A phenylalanine on a strand sits amid the binding site of this target, the archaeal small ribosomal subunit protein eS27. The binder is a helical minibinder of 92 residues. Every structure and outcome here is predicted by a model rather than measured in an experiment.

Target sequence: MKELIPLPKSYFVRVRCPKCGNEQIIFSHASRVVRCQVCDEVLARPRGGKAEILAPQMEKLGAKSY

Starting binder: SISERTIRRAMNVVDEIERYIDRNVKGPEAALDLVRLFRMLLHAALMRGDRRLALELVRTARDELLDILEYDERARRRVREYMRIIMDIIRQ

Predicted structure:
């Protein structure tokens, strides 16, 4: 059996805003800049595929890492 | 805990979103990938009774779908409507 990729490429992740501590969920492939809902700090920047997630990642939601 | 009826109602609306996108959106692959991931995670959150997480997932998926569907105003309107219905179901 050669099933190397059973998990989805994209995921949701809970991050913590480094400026104010607010936690929010980000989509791994966000297509626009994601900002903290409380203080407007940049949490992620788009990169045409998987976004660059700048904020500390607290919990990956539903995905298993290899 | 969230009742089986509530979970079923919410997931039926997610299924409607997926069917709408599959049938009506040009180049729907990115939107379908997102909806399928959202469907899996929402179901898991509801089965755990985690209303707060479920609502966060709906809001996040809505916002990302709207970004993917930037130039498809009819699809954006449908996504907004369906996500509102899901949120109302979860809040009951």
């Amino acid at each position: 059996m050669k099933e190397l990729i059973p998990l989805p490429k994209s995921y949701f992740v809970r991050v913590r805003c480094p400026k104010c501590g607010n936690e929010q969920i980000i989509f791994s492939h966000a297509s626009r800049v994601v900002r903290c809902q409380v203080c407007d700090e940049v949490l992620a920047r788009p990169r045409g595929g998987k976004a660059e997630i700048l904020a500390p990642q607290m919990e990956k939601l539903g995905a298993k890492s290899y | 805990s969230i009742s089986e009826r509530t979970i079923r109602r919410a997931m039926n609306v997610v299924d409607e979103i997926e069917r709408y996108i599959d049938r009506n959106v040009k180049g729907p692959e990115a939107a379908l990938d997102l909806v399928r991931l959202f469907r899996m995670l929402l179901h898991a959150a509801l089965m755990r009774g985690d209303r707060r997480l479920a609502l966060e997932l709906v809001r996040t998926a809505r916002d990302e779908l709207l970004d993917i569907l930037e130039y498809d105003e009819r699809a954006r309107r449908r996504v907004r409507e369906y996500m509102r219905i899901i949120m109302d179901i979860i809040r009951q």

Edited positions always belong to the binder. Each variant is made from, and compared with, the parent sequence, meaning the best design so far.

Q: Would L to A at position 57 be worth keeping?

A: No, predicted binding declines. In helix 3, the leucine rests against target F12 and I25. The variant cannot be placed reliably, but alanine probably leaves a gap over these hydrophobic residues.

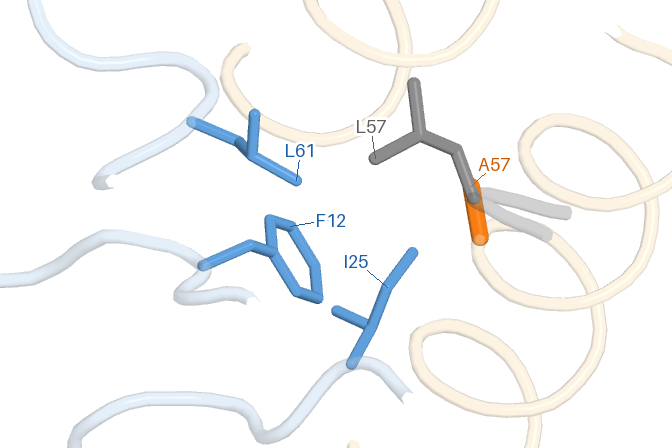
L to A at position 57, with the old side chain gray, the new one orange, and target F12, I25 and L61 blue. Dashes in these pictures mark polar contacts in a single prediction; the text goes by what most predictions agree on, which may be fewer bonds.

Q: How do L to V at position 53 and T to M at position 60 affect the bound state?

A: It is predicted to be destabilised. In helix 3, binder L53 grazes target R14, I25 and L61, while binder T60 lies against target F12 and I25. The new contacts are uncertain, and neither edit can be blamed alone.

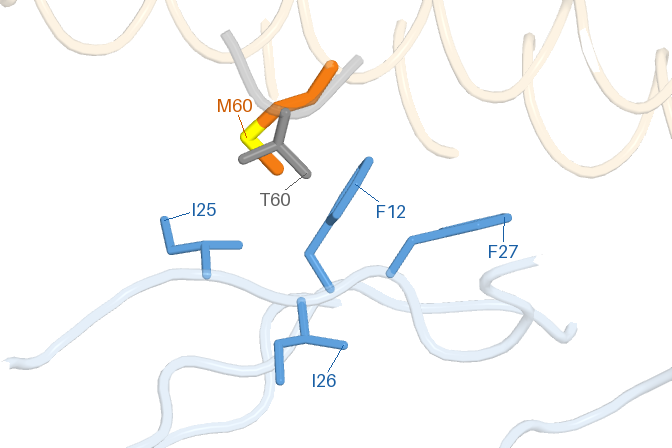
T to M at position 60, with target F12, I25, I26 and F27.

Q: Following L to S at position 37 and L to K at position 41, how does the binder compare with the parent sequence?

A: It is predicted to bind far worse. Both helix 2 leucines touch target F12, the first also reaching S10 and Y11, the second L61 and G62. No dependable arrangement emerges, perhaps because two polar replacements together cover this patch poorly.

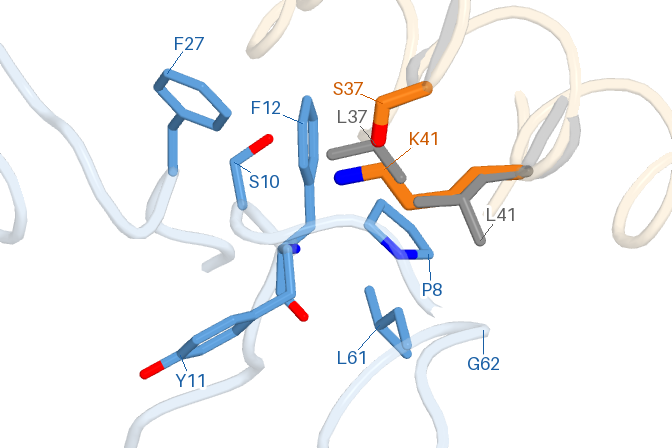
L to S at position 37 and L to K at position 41, overlaid on the parent's pose, with target S10, Y11, F12 and L61.

Q: Is E to L at position 64 neutral for binding?

A: No, it is predicted to be very detrimental. The helix 3 glutamate leans on target F27 and A30. Leucine might seem suited to such neighbours, yet the variant has no trustworthy placement, suggesting that the polar tip matters.

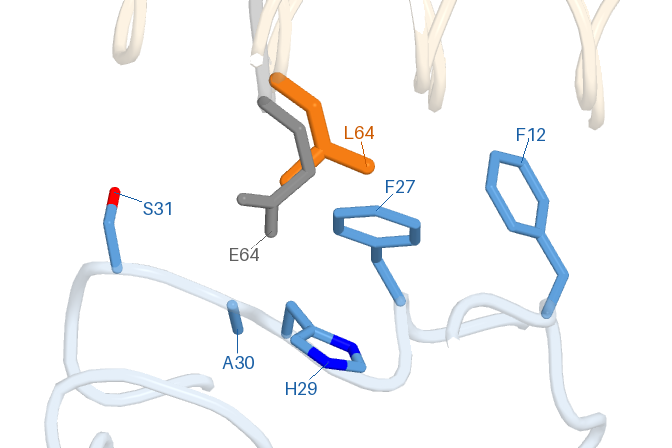
E to L at position 64, with target F27, H29, A30 and S31.

Q: Is there any binding benefit from E to Q at both positions 64 and 70?

A: Neither benefit nor harm is predicted, so the parent sequence stays. Binder Q64 still meets target F27 and A30, while loop position 70 trades its salt bridge with target R32 for a hydrogen bond. Neither charge appears essential.

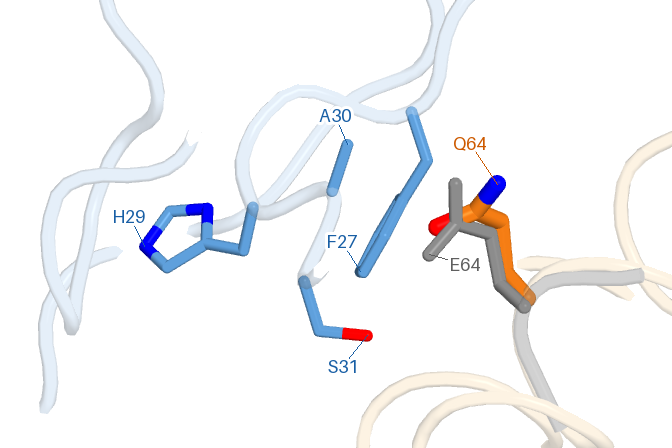
E to Q at position 64, with target F27, H29, A30 and S31.

Q: Should D to L at position 67 be avoided?

A: Yes, predicted binding drops. The helix 3 aspartate lies against target R32 and forms a salt bridge with it. Leucine's contacts are unresolved, but it offers arginine no polar partner, which may explain the loss.

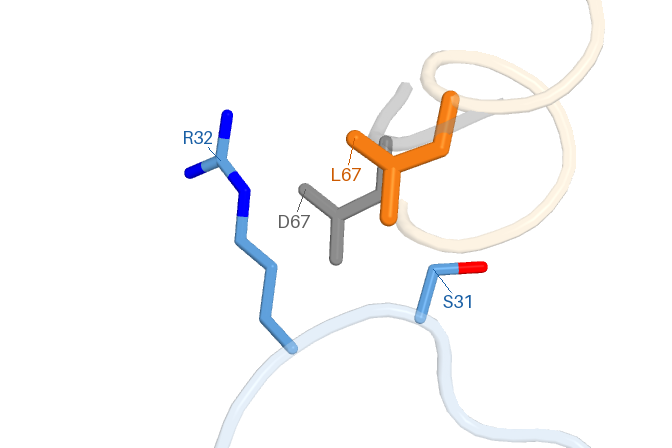
D to L at position 67, with target S31 and R32.

Q: Would L to A at position 53 with A to I at position 61 be worth adopting?

A: No, predicted binding declines sharply, leaving no reliable pose. In helix 3, binder L53 skims target R14, I25 and L61, and binder A61 just reaches target F12. Lost packing or new crowding could be responsible, though such light contacts settle little.

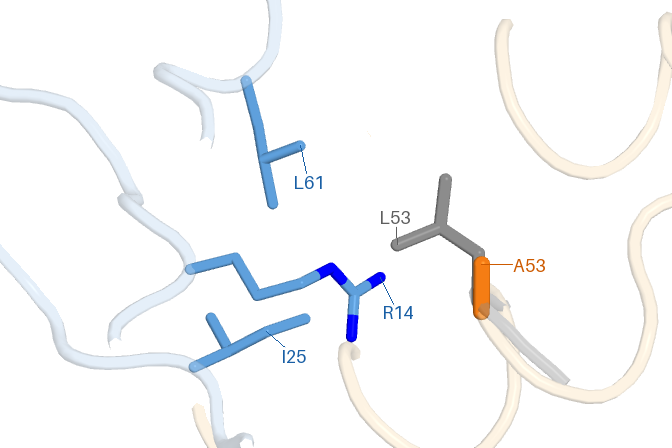
L to A at position 53, overlaid on the parent's pose, with target R14, I25 and L61.

Q: What impact do L to A at position 41 and D to R at position 63 have on the bound state?

A: It is greatly stabilised in the prediction, and both edits enter the parent sequence. Alanine keeps target F12 but gives up L61 and G62. Position 63 in helix 3, previously without a lasting contact, now brushes target I25. Binder F38 also settles against target F12, and binder L53 against target L61. The helices may seat better, but neither edit earns the credit alone.

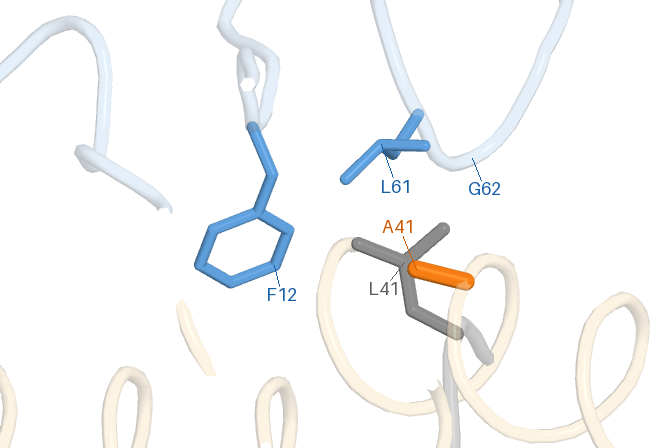
L to A at position 41, with target F12, L61 and G62.

Q: After E to Y at position 56, how does binding compare with the parent sequence?

A: It is predicted to be far worse. In helix 3, tyrosine stays against target I25 and hydrogen bonds to its backbone, but loses the salt bridge to target R14. Binder E70 also loses its bridge to target R32, and binder L53 its packing against target L61. New contacts from binder D33 to target P8, K9 and S10 apparently cannot compensate.

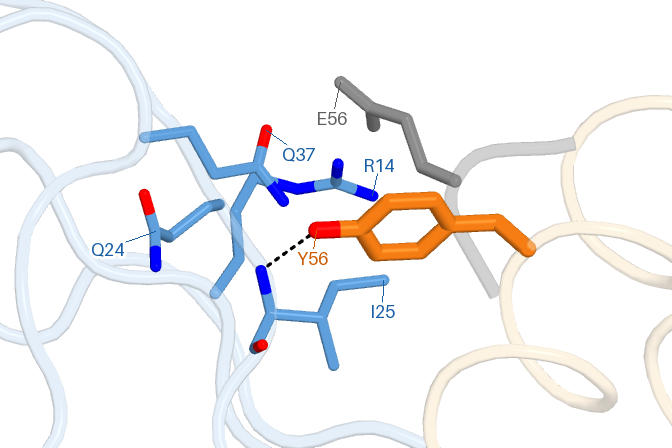
E to Y at position 56, with target R14, Q24, I25 and Q37.

Q: Is E to M at position 64 a neutral change?

A: No, it is highly detrimental to modelled binding. Methionine touches target F27 and A30 just as glutamate does, so the contacts give no explanation. Alongside the leucine and glutamine variants, it suggests a preference for polarity here.

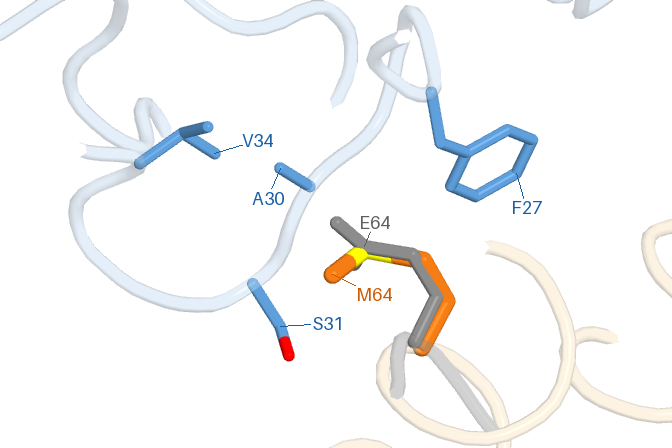
E to M at position 64, with target F27, A30, S31 and V34.

Q: Does A to I at position 41 bring any benefit?

A: Predicted binding is about the same, so alanine stays. Isoleucine reaches beyond target F12 to L61 and G62, and binder L37 and M40 gain target P8. However, binder F38 and L53 lose their packing and D67 its salt bridge, so gains and losses may cancel.

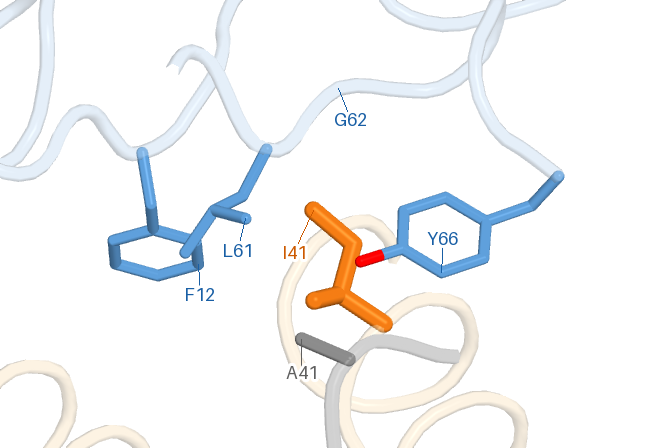
A to I at position 41, with target F12, L61, G62 and Y66.

Q: Should E to Q at position 56 be avoided?

A: Yes, computed binding drops steeply. Glutamine keeps target I25 but loses the salt bridge to target R14, and binder E70 again loses its bridge to target R32. Since both tyrosine and the similarly sized glutamine fare badly, the negative charge probably matters.

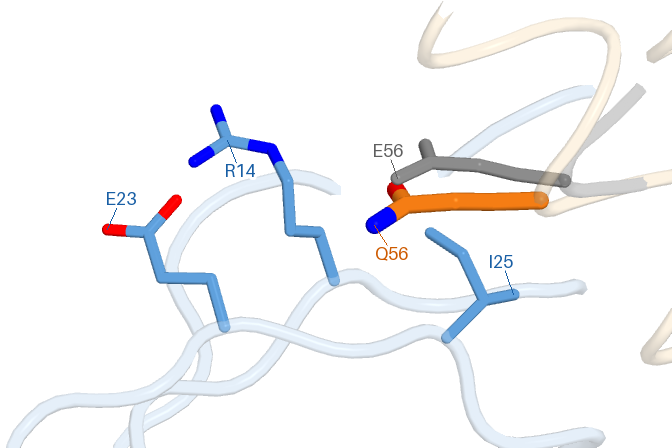
E to Q at position 56, with target R14, E23 and I25.

Q: Would D to G at position 33 be worth keeping?

A: No, binding is expected to decline. Neither residue holds a steady target contact in this comparison, so the interface gives no clear reason. Flexible glycine may weaken helix 2.

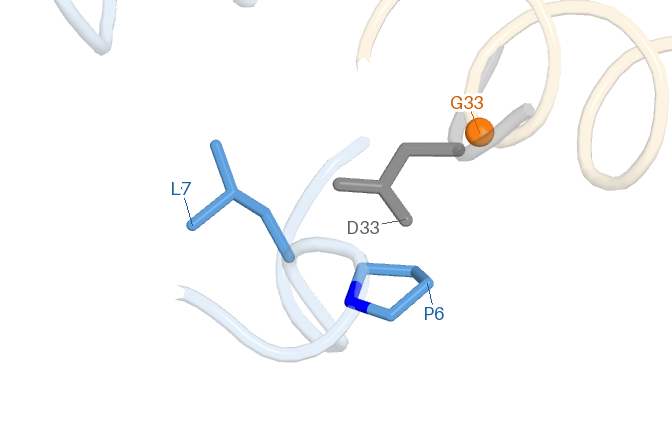
D to G at position 33, with target P6 and L7.

Q: How would you characterise the impact of D to N at position 67?

A: The modelled bound state is stabilised, and the edit joins the parent sequence. Asparagine stays against target R32 without the salt bridge. Given leucine's result, this position seems to need polarity more than charge.

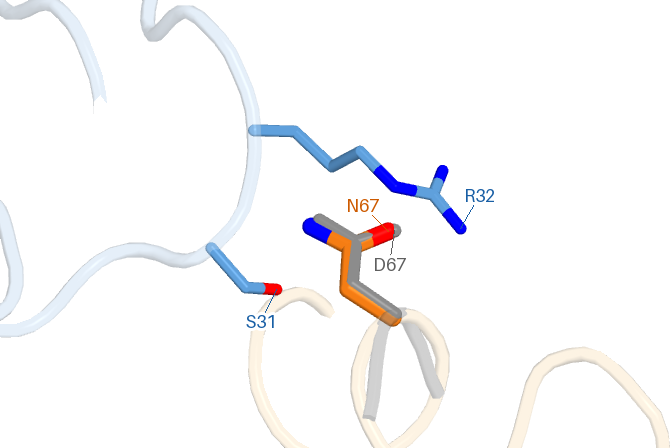
D to N at position 67, with target S31 and R32.

Q: Following L to A at position 37, how does the binder compare with the parent sequence?

A: It is predicted to bind better, and the edit is carried forward. Leucine spans target S10, Y11, F12, F27 and G62, whereas alanine meets P8 and F12. Binder T60 loses a hydrogen bond to the backbone of target I25, but binder D33 now touches target P8 and hydrogen bonds to the backbone of K9 and S10. The smaller side chain may let that target loop approach helix 2.

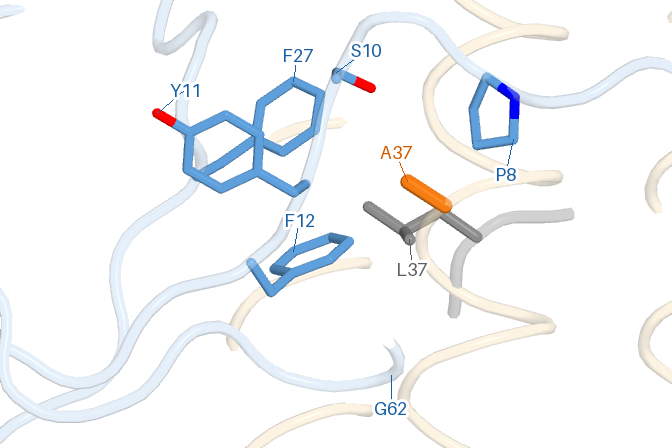
L to A at position 37, with target P8, S10, Y11, F12, F27 and G62.

Q: Is I to N at position 68 neutral as far as binding goes?

A: Yes, it is predicted to be neutral, and isoleucine stays. Either residue in helix 3 only grazes target S31, so its chemistry probably matters little. Elsewhere, binder A37 gains target S10 while binder L34 loses target F12.

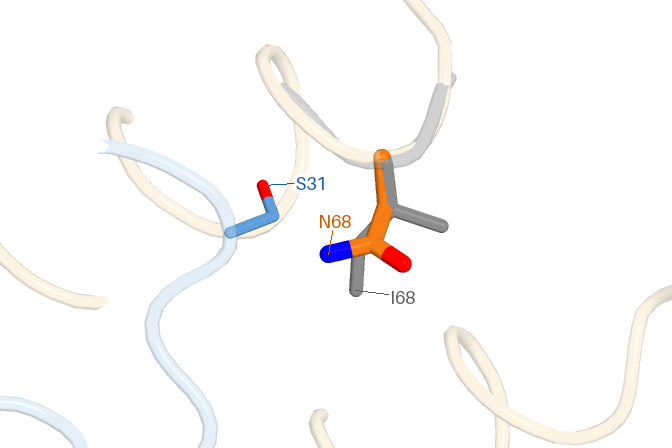
I to N at position 68, with target S31.

Q: Is there any benefit from R to K at position 19 with L to F at position 34?

A: None, the pair is a large predicted liability. Position 19 in helix 1 has no lasting target contact either way, and position 34 in helix 2 keeps target F12 and F27. Binder R36, A61 and N67 lose their packing against target P6, F12 and R32, respectively. The larger ring may shift the binder, though its effect is not isolated.

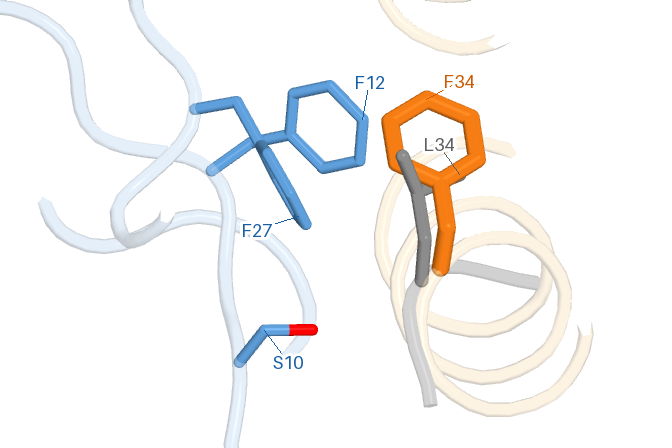
L to F at position 34, with target S10, F12 and F27.

The best design overall combines L to A at positions 37 and 41, D to R at position 63 and D to N at position 67. It is predicted to bind far better than the start, with a confidently modelled interface.

Final binder: SISERTIRRAMNVVDEIERYIDRNVKGPEAALDLVRAFRMALHAALMRGDRRLALELVRTARRELLNILEYDERARRRVREYMRIIMDIIRQ

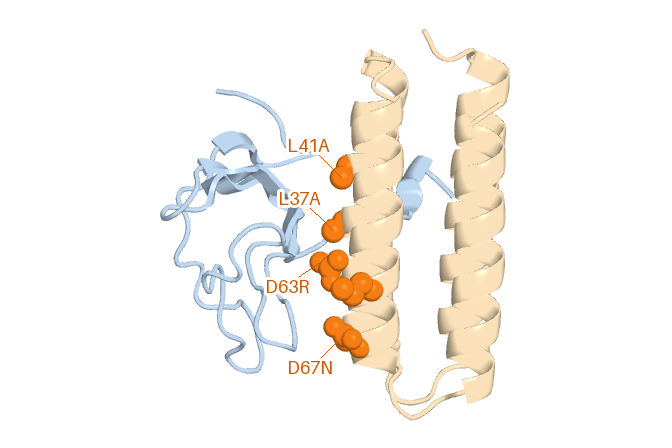
The whole final complex, with the target pale blue, the binder pale orange and side chains that differ from the start as orange spheres.

The predictions favor two helices covering target F12, I25, F27 and L61 with largely hydrophobic side chains, including binder L34, F38, L53, L57, T60 and A61. More bulk is not always better: alanine suits position 37, and alanine or isoleucine suits 41. Around this core, they favor polar binder residues: aspartate at 33 beside the target loop, glutamate or glutamine at 64, and asparagine at 67 facing target R32. Glutamate is strongly preferred at 56, although its salt bridge to target R14 does not appear in the final model.

The predictions argue against shortening binder L57, neutralising E56, placing glycine at 33, or putting hydrophobic side chains at 64 or 67. With less certainty, because the edits come in pairs, they also discourage polar residues at 37 and 41, a smaller residue at 53, and added bulk at 34, 60 or 61.